Q: The target is a GFA family protein from Alphaproteobacteria: MQILTGGCACGALRYQVRAAVIDAGYCHCLLCQRTTGAPVLAWASIPIEGVAYVAGTPSVYRSSAWGERRFCGTCGAQIDYRDREAPTSVSINIATLDEPGAIPPARHIFTAHRLPWFEVADDLPRHDAGA

The starting nanobody, numbered sequentially, is: QVQLQESGGGLVQAGGSLRLSCAASGSDVENRFNGWYRQAPGKQRELLASIALYDVTTYADSVKDRFTISRDNAKNTVYLQINSLKPEDTAVYYCNSAPIDSPSSKRGYWGQGTQVTVSS

This is the structural model for those sequences.
Amino acid sequence: MQILTGGCACGALRYQVRAAVIDAGYCHCLLCQRTTGAPVLAWASIPIEGVAYVAGTPSVYRSSAWGERRFCGTCGAQIDYRDREAPTSVSINIATLDEPGAIPPARHIFTAHRLPWFEVADDLPRHDAGA
Amino acid sequence: QVQLQESGGGLVQAGGSLRLSCAASGSDVENRFNGWYRQAPGKQRELLASIALYDVTTYADSVKDRFTISRDNAKNTVYLQINSLKPEDTAVYYCNSAPIDSPSSKRGYWGQGTQVTVSS
Repeated sequence: MQILTGGCACGALRYQVRAAVIDAGYCHCLLCQRTTGAPVLAWASIPIEGVAYVAGTPSVYRSSAWGERRFCGTCGAQIDYRDREAPTSVSINIATLDEPGAIPPARHIFTAHRLPWFEVADDLPRHDAGA
Repeated sequence: QVQLQESGGGLVQAGGSLRLSCAASGSDVENRFNGWYRQAPGKQRELLASIALYDVTTYADSVKDRFTISRDNAKNTVYLQINSLKPEDTAVYYCNSAPIDSPSSKRGYWGQGTQVTVSS
């Protein structure tokens, strides 16, 4: 199995992915928009034991009663999301991978909050909220 | 267990108004995606309005001048005010509650629906 690598913009955080991606998608939700400043976030879900930070310790933003978003405290790059009440997987932000083109999203979630000027031209399934 | 109960539907003449309510139990409406949908016979269920984090609202183009979504966190209830009703608004109206940002919707719930019938 290939090890995927990635990190933040400044190099302070580095991680490795040592397990297969089990799901991937585009999230249009308000939190993804607000925490990144981008209209959409592409994520990949990986078993939690398959992701390890090999340099640095991420800062944590608790975005809901169960959700955590981890980011670089130095450069601000948001790296992952995890559900503290269902801690079997972690969602890595695909664009933080060194080779992000290797993991294409398979669906759109939270399209109820899609910005009206931003549309992705594909035939992937769309979900108004989570899948 | 979480339950959503819609109410406020009924028969109304064209041009009239109704206020639909979605009362939640077992989960707070605050800090969630709450949506109102409708489904006419033989049609797909369509999202009409949503309210989410920071009380940010969205509306389908077909209803945005006539419908208003709101929520009352103290009463744990989401409302849909539906004004200037037309016969084509006739449908079963459903409320939905979902986590705001979870890729998995294990905490997503639907109500049983309330009928709205608009006579010409």

Every structure and effect on binding described here comes from computation, not experiment.

What do the binder substitutions R32→Q and A52→R do?

A: They are predicted to impair binding. Originally, R32 grazes target W66 and A52 rests against target H113. Arginine may be too large there, but this candidate has no reliable pose to show it. The starting design remains the baseline.

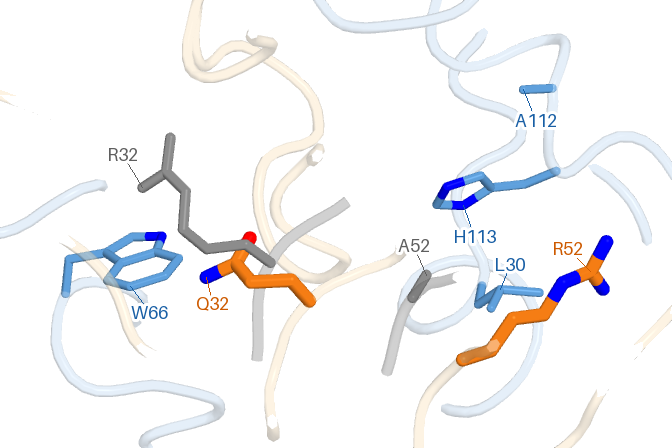
A52→R and R32→Q near target L30, W66, A112 and H113, with old side chains gray, new ones orange and target residues blue. Throughout, dashed lines are the polar contacts of just the one model drawn; the text goes by what most predictions agree on, which may be fewer bonds.

Q: How about T58→N with K106→E?

A: Predicted affinity is essentially unchanged, so neither is kept. Where T58 only brushes the target, N58 packs against A112 and hydrogen-bonds to its backbone, without net benefit. Binder position 106 makes no lasting contact either way.

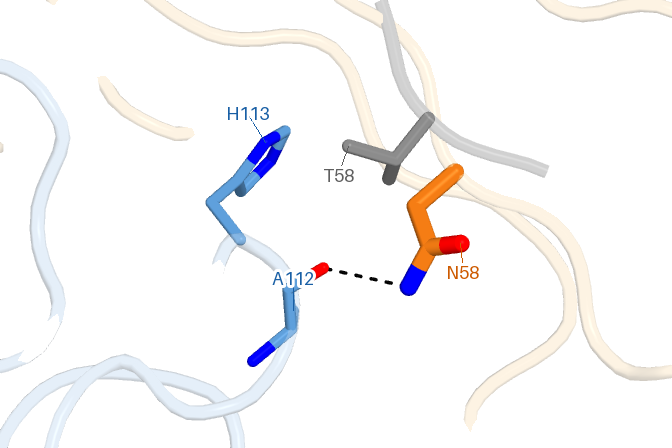
T58→N beside target A112 and H113.

Q: And P103→V with R107→K?

A: Predicted affinity stays about level, and the baseline stands. V103 retains proline's contact with target W43 but loses Y81 and a backbone hydrogen bond to A131. K107 gives up salt bridges to target D83 and E85. The contacts don't explain why these losses are tolerated.

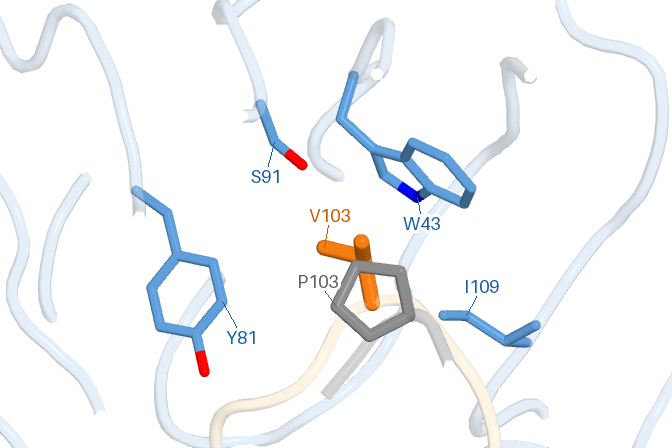
P103→V with target W43, Y81, S91 and I109.

Q: What does P103→F do alone?

A: Predicted affinity increases greatly, making this the new baseline. Like proline, this CDR3 phenylalanine touches target W43 and Y81, but it also reaches C27, C32, S91 and I109. Its ring probably fills a largely hydrophobic pocket that proline and valine leave partly empty, outweighing the lost backbone bond to A131.

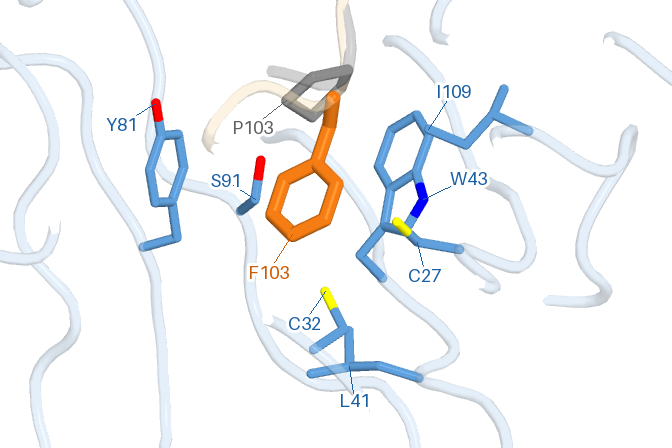
P103→F among target C27, C32, L41, W43, Y81, S91 and I109.

Q: What about V56→Q in CDR2?

A: It is predicted to weaken binding and is dropped. Both side chains lie against target L30, and a polar amide presumably suits that leucine less than valine does. A new hydrogen bond from binder S50 to target H113 doesn't compensate.

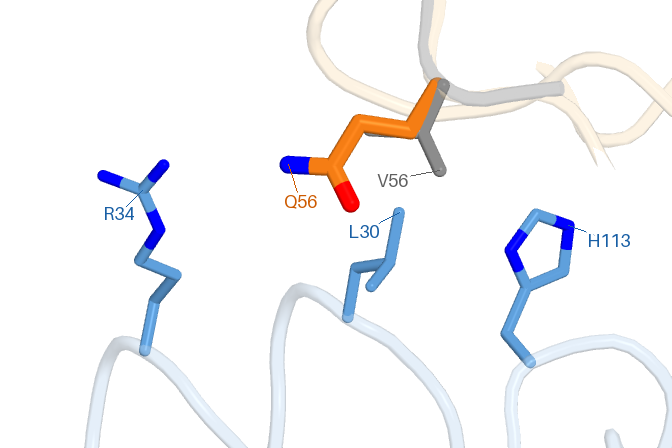
V56→Q near target L30, R34 and H113.

Q: What happens with I100→E and S104→F?

A: Predicted affinity hardly moves, so the baseline stays. E100, like isoleucine, only skims the target around C29, L31 and F110. Position 104 goes from grazing target G130 to packing against S45, while binder D101 loses its packing with target Y81, so gains and losses may cancel.

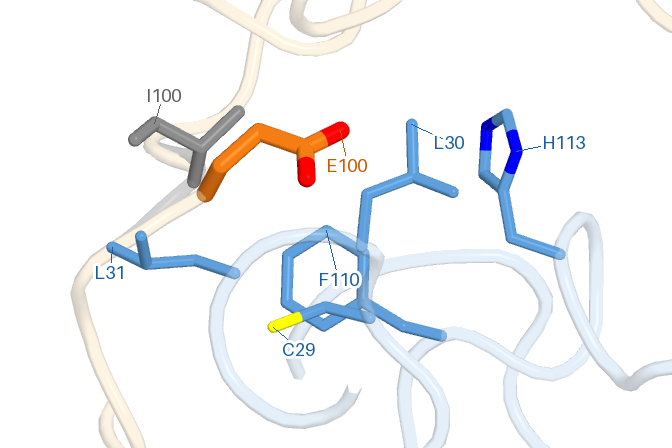
I100→E near target C29, L30, L31, F110 and H113.

Q: And S50→Q, Y54→N and R107→T together?

A: They are predicted to destabilize the complex severely and are discarded. In the baseline, S50 lies near target A112 and H113, Y54 leans on R34, and the binder's R107 pairs with D83 and E85. Any of these could matter, but the new pose is too uncertain to tell.

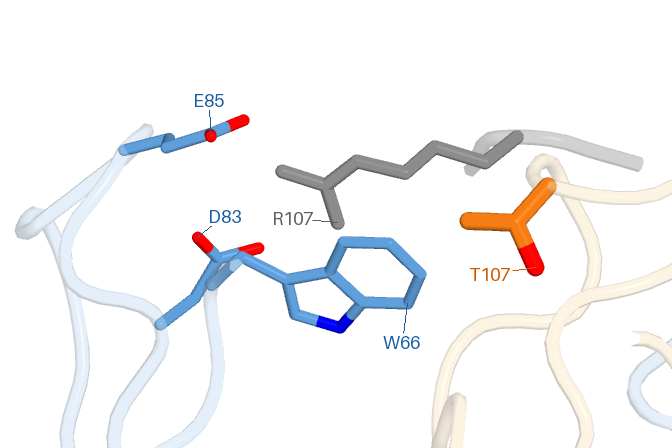
R107→T near target W66, D83 and E85, with the candidate laid onto the baseline's pose.

Q: How does E30→D with I100→E fare?

A: Predicted affinity is higher, and both join the baseline. Binder position 30 has no persistent contact before or after. E100 now settles against target C29 and F110, which isoleucine only brushed, and binder S50 and A52 engage target H113. Since I100→E brought no net gain alongside S104→F, the credit belongs to the pair.

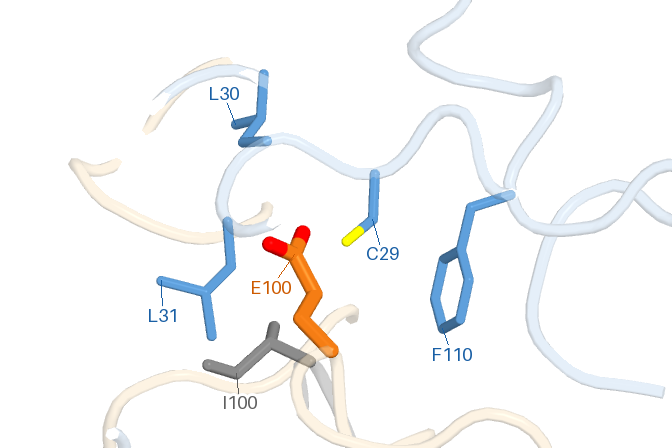
I100→E beside target C29, L30, L31 and F110.

Q: What about F33→K and S104→D?

A: Predicted affinity decreases sharply, and neither is retained. S104 only skims target G130 and A131, whereas F33 in CDR1 nestles against F110, A112, H113 and A129. Replacing that ring with a charge is a plausible cause, though no dependable pose emerges and the aspartate may contribute.

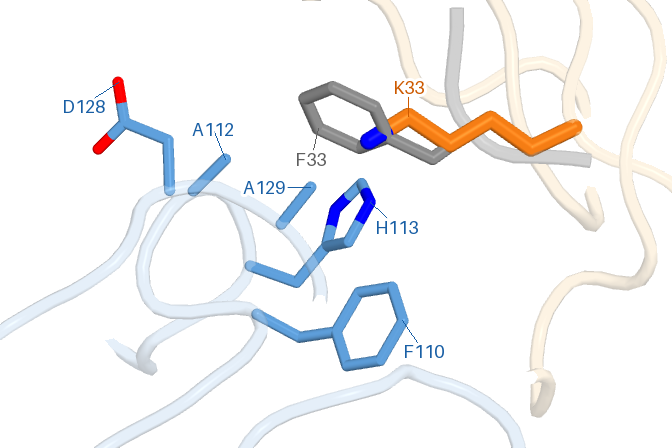
F33→K near target F110, A112, H113, D128 and A129.

Q: What comes of D28→I, T58→V and S104→F?

A: They are predicted to improve binding, and all enter the baseline. I28 loses aspartate's faint contact with target A65 and W66, V58 packs on H113 as threonine did, and F104 lightly touches D23, S45, S89 and S91. In CDR1, D30 now meets target A65 and W66, and R32 hydrogen-bonds to the S63 backbone. That adjustment may help, but no single substitution can be credited.

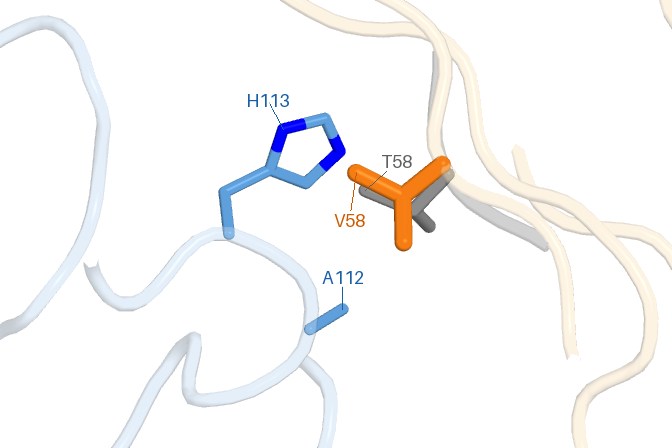
T58→V beside target A112 and H113.

Q: And D101→S with F104→Y?

A: Predicted affinity is far lower, so the baseline holds. D101 forms a salt bridge with target R69 and hydrogen bonds with S63 and S64, and its backbone bonds to W66 and Y81. Serine loses this network, the likelier cause, since position 104 touches the target only lightly with either ring.

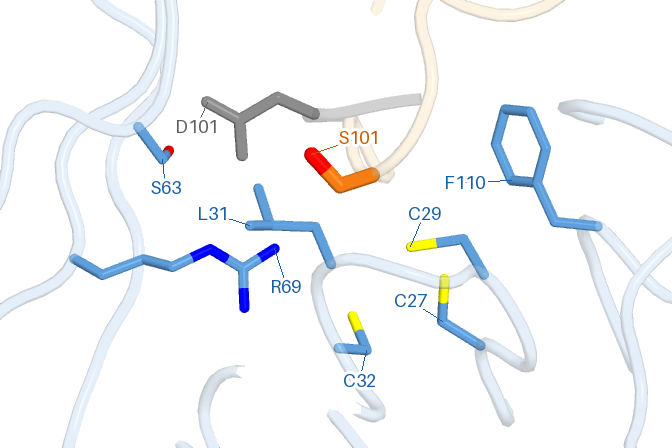
D101→S among target C27, C29, L31, C32, S63, R69 and F110.

Q: What do V56→I, D101→Y and F103→W do?

A: They are predicted to weaken binding greatly and are set aside. I56 still meets target L30. Y101 trades aspartate's polar network for packing on target C27, C32, L41 and W43, the pocket F103 occupied. W103 keeps W43 and I109 but shifts toward D23 and A131. The rearranged rings apparently cannot replace the original fit.

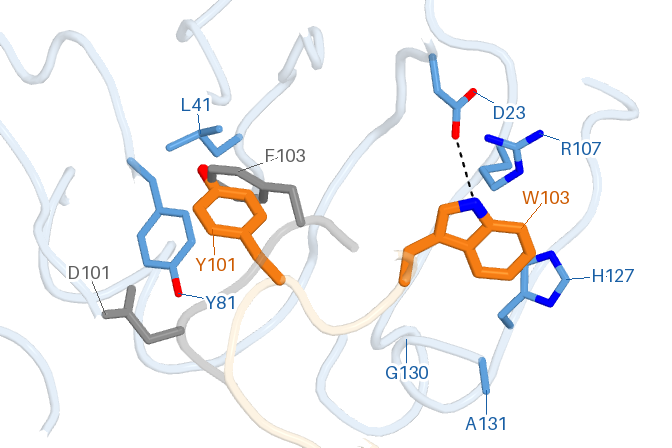
D101→Y and F103→W near target D23, L41, Y81, R107 and A131, with the old binder laid onto the new pose.

Q: How about the binder's R107→D alone?

A: It is predicted to destabilize the complex and is not kept. Arginine lies against target W66 and pairs with D83 and E85, while aspartate has no stable contact. The acidic patch probably repels it. Lysine was tolerated in an earlier pair without those salt bridges, so charge may matter more than exact pairing.

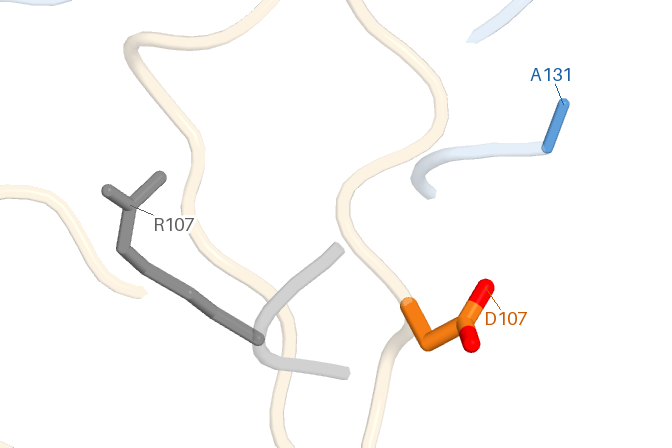
R107→D with target A131, the old binder laid onto the new pose.

Q: What about R32→T, V58→D and E100→L?

A: Predicted affinity decreases steeply, leaving the baseline in place. In the baseline, R32 and E100 hydrogen-bond to the target backbone at S63 and L30 respectively, and V58 rests on H113. Leucine's side chain cannot hydrogen-bond and aspartate puts a charge at a packing site, but without a trustworthy pose the cause stays open.

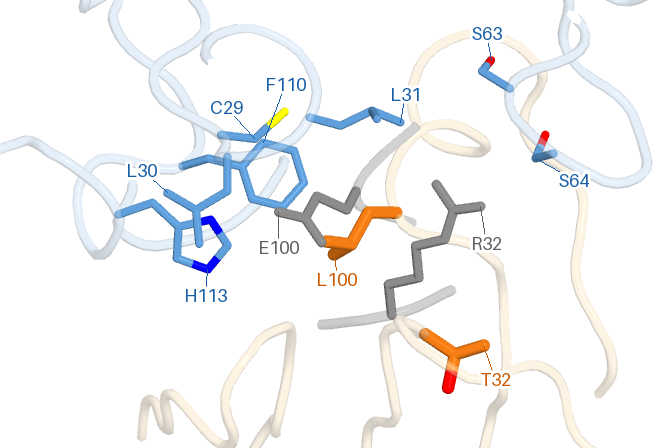
E100→L and R32→T near target C29, L30, L31, S63, S64, F110 and H113.

Q: And L53→M, N96→T and D101→T?

A: They are predicted to impair binding heavily, and none is carried forward. M53 preserves leucine's contacts with target L30 and L31, and T96 loses only a faint touch on A129. T101 merely packs against target Y81, while binder F103 loses target C32 and L41. This suggests that D101 also helps seat the neighboring ring.

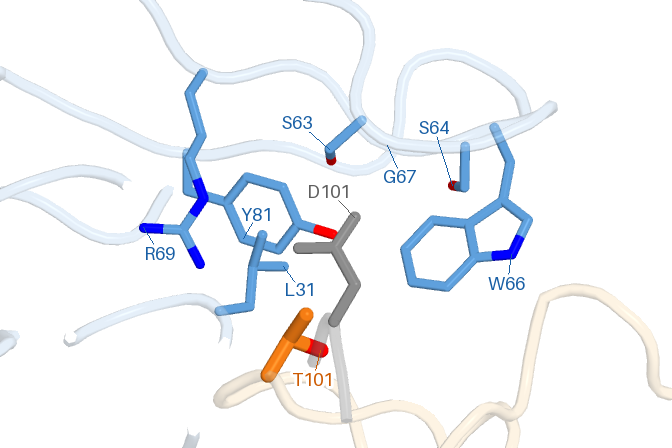
D101→T among target L31, S63, S64, W66, G67, R69 and Y81.

Q: What happens with D101→N and F103→W?

A: Predicted affinity is much lower, and the baseline is unchanged. Asparagine resembles aspartate but is uncharged, and it only packs against target Y81, with no salt bridge to R69. W103 loses phenylalanine's hold on the pocket. Tryptophan may be too bulky, though it appears only in candidates that also lack D101.

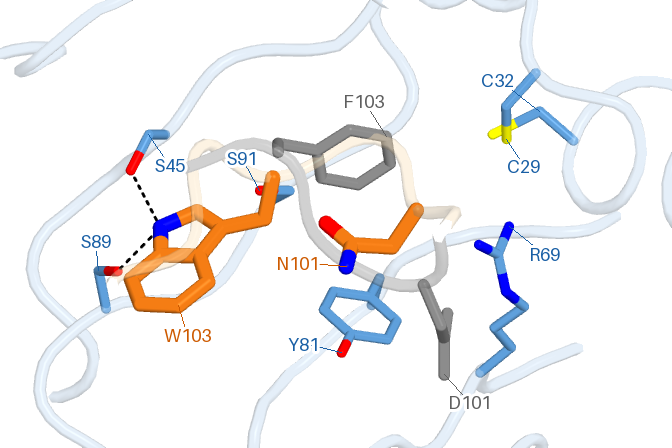
F103→W and D101→N near target C29, C32, S45, R69, Y81, S89 and S91.

Q: What does N96→L do?

A: Predicted affinity decreases, so N96 stays. Both side chains just graze target A129, and the contacts offer no explanation.

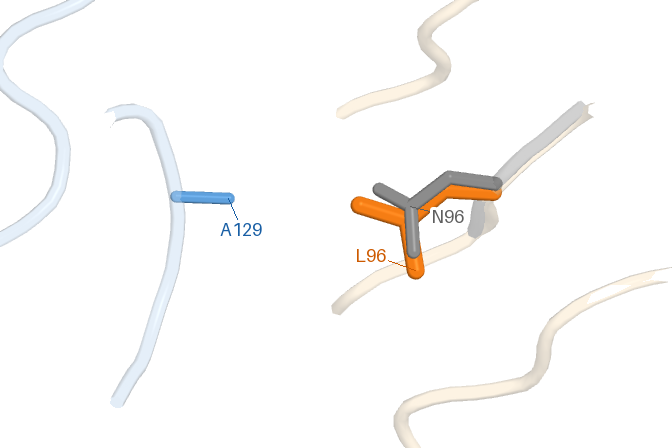
N96→L beside target A129.

Q: Which design is best overall, and what does this target want?

A: The best carries D28→I, E30→D, T58→V, I100→E, P103→F and S104→F. Its modelled interface is confident, and its predicted affinity is far higher than at the start.

Its sequence is: QVQLQESGGGLVQAGGSLRLSCAASGSIVDNRFNGWYRQAPGKQRELLASIALYDVTVYADSVKDRFTISRDNAKNTVYLQINSLKPEDTAVYYCNSAPEDSFFSKRGYWGQGTQVTVSS

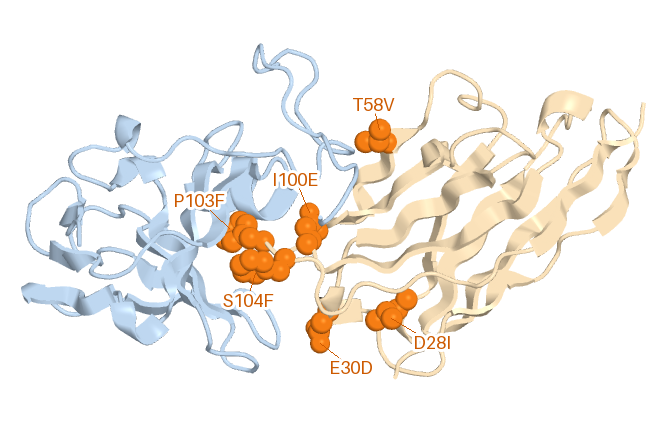
The final complex, with the target pale blue, the binder pale orange and side chains that differ from the start as orange spheres.

Above all, the predictions favor phenylalanine at binder position 103, in the pocket lined by target W43, Y81 and I109. They also favor aspartate at 101, facing target R69, S63 and S64. Every candidate replacing it is predicted to bind far more weakly, though each carries other substitutions too.

Around that core, they favor a positive charge at binder 107 near target D83 and E85, a nonpolar side chain at 56 against target L30, and asparagine over leucine at 96. More tentatively, they support an aromatic ring at 33 against target F110 and H113, a small residue at 52, and R32 and E100 bonding to the target backbone.

They argue against removing the charge at 101, reversing it at 107, or placing glutamine at 56, and they give no support to tryptophan at 103.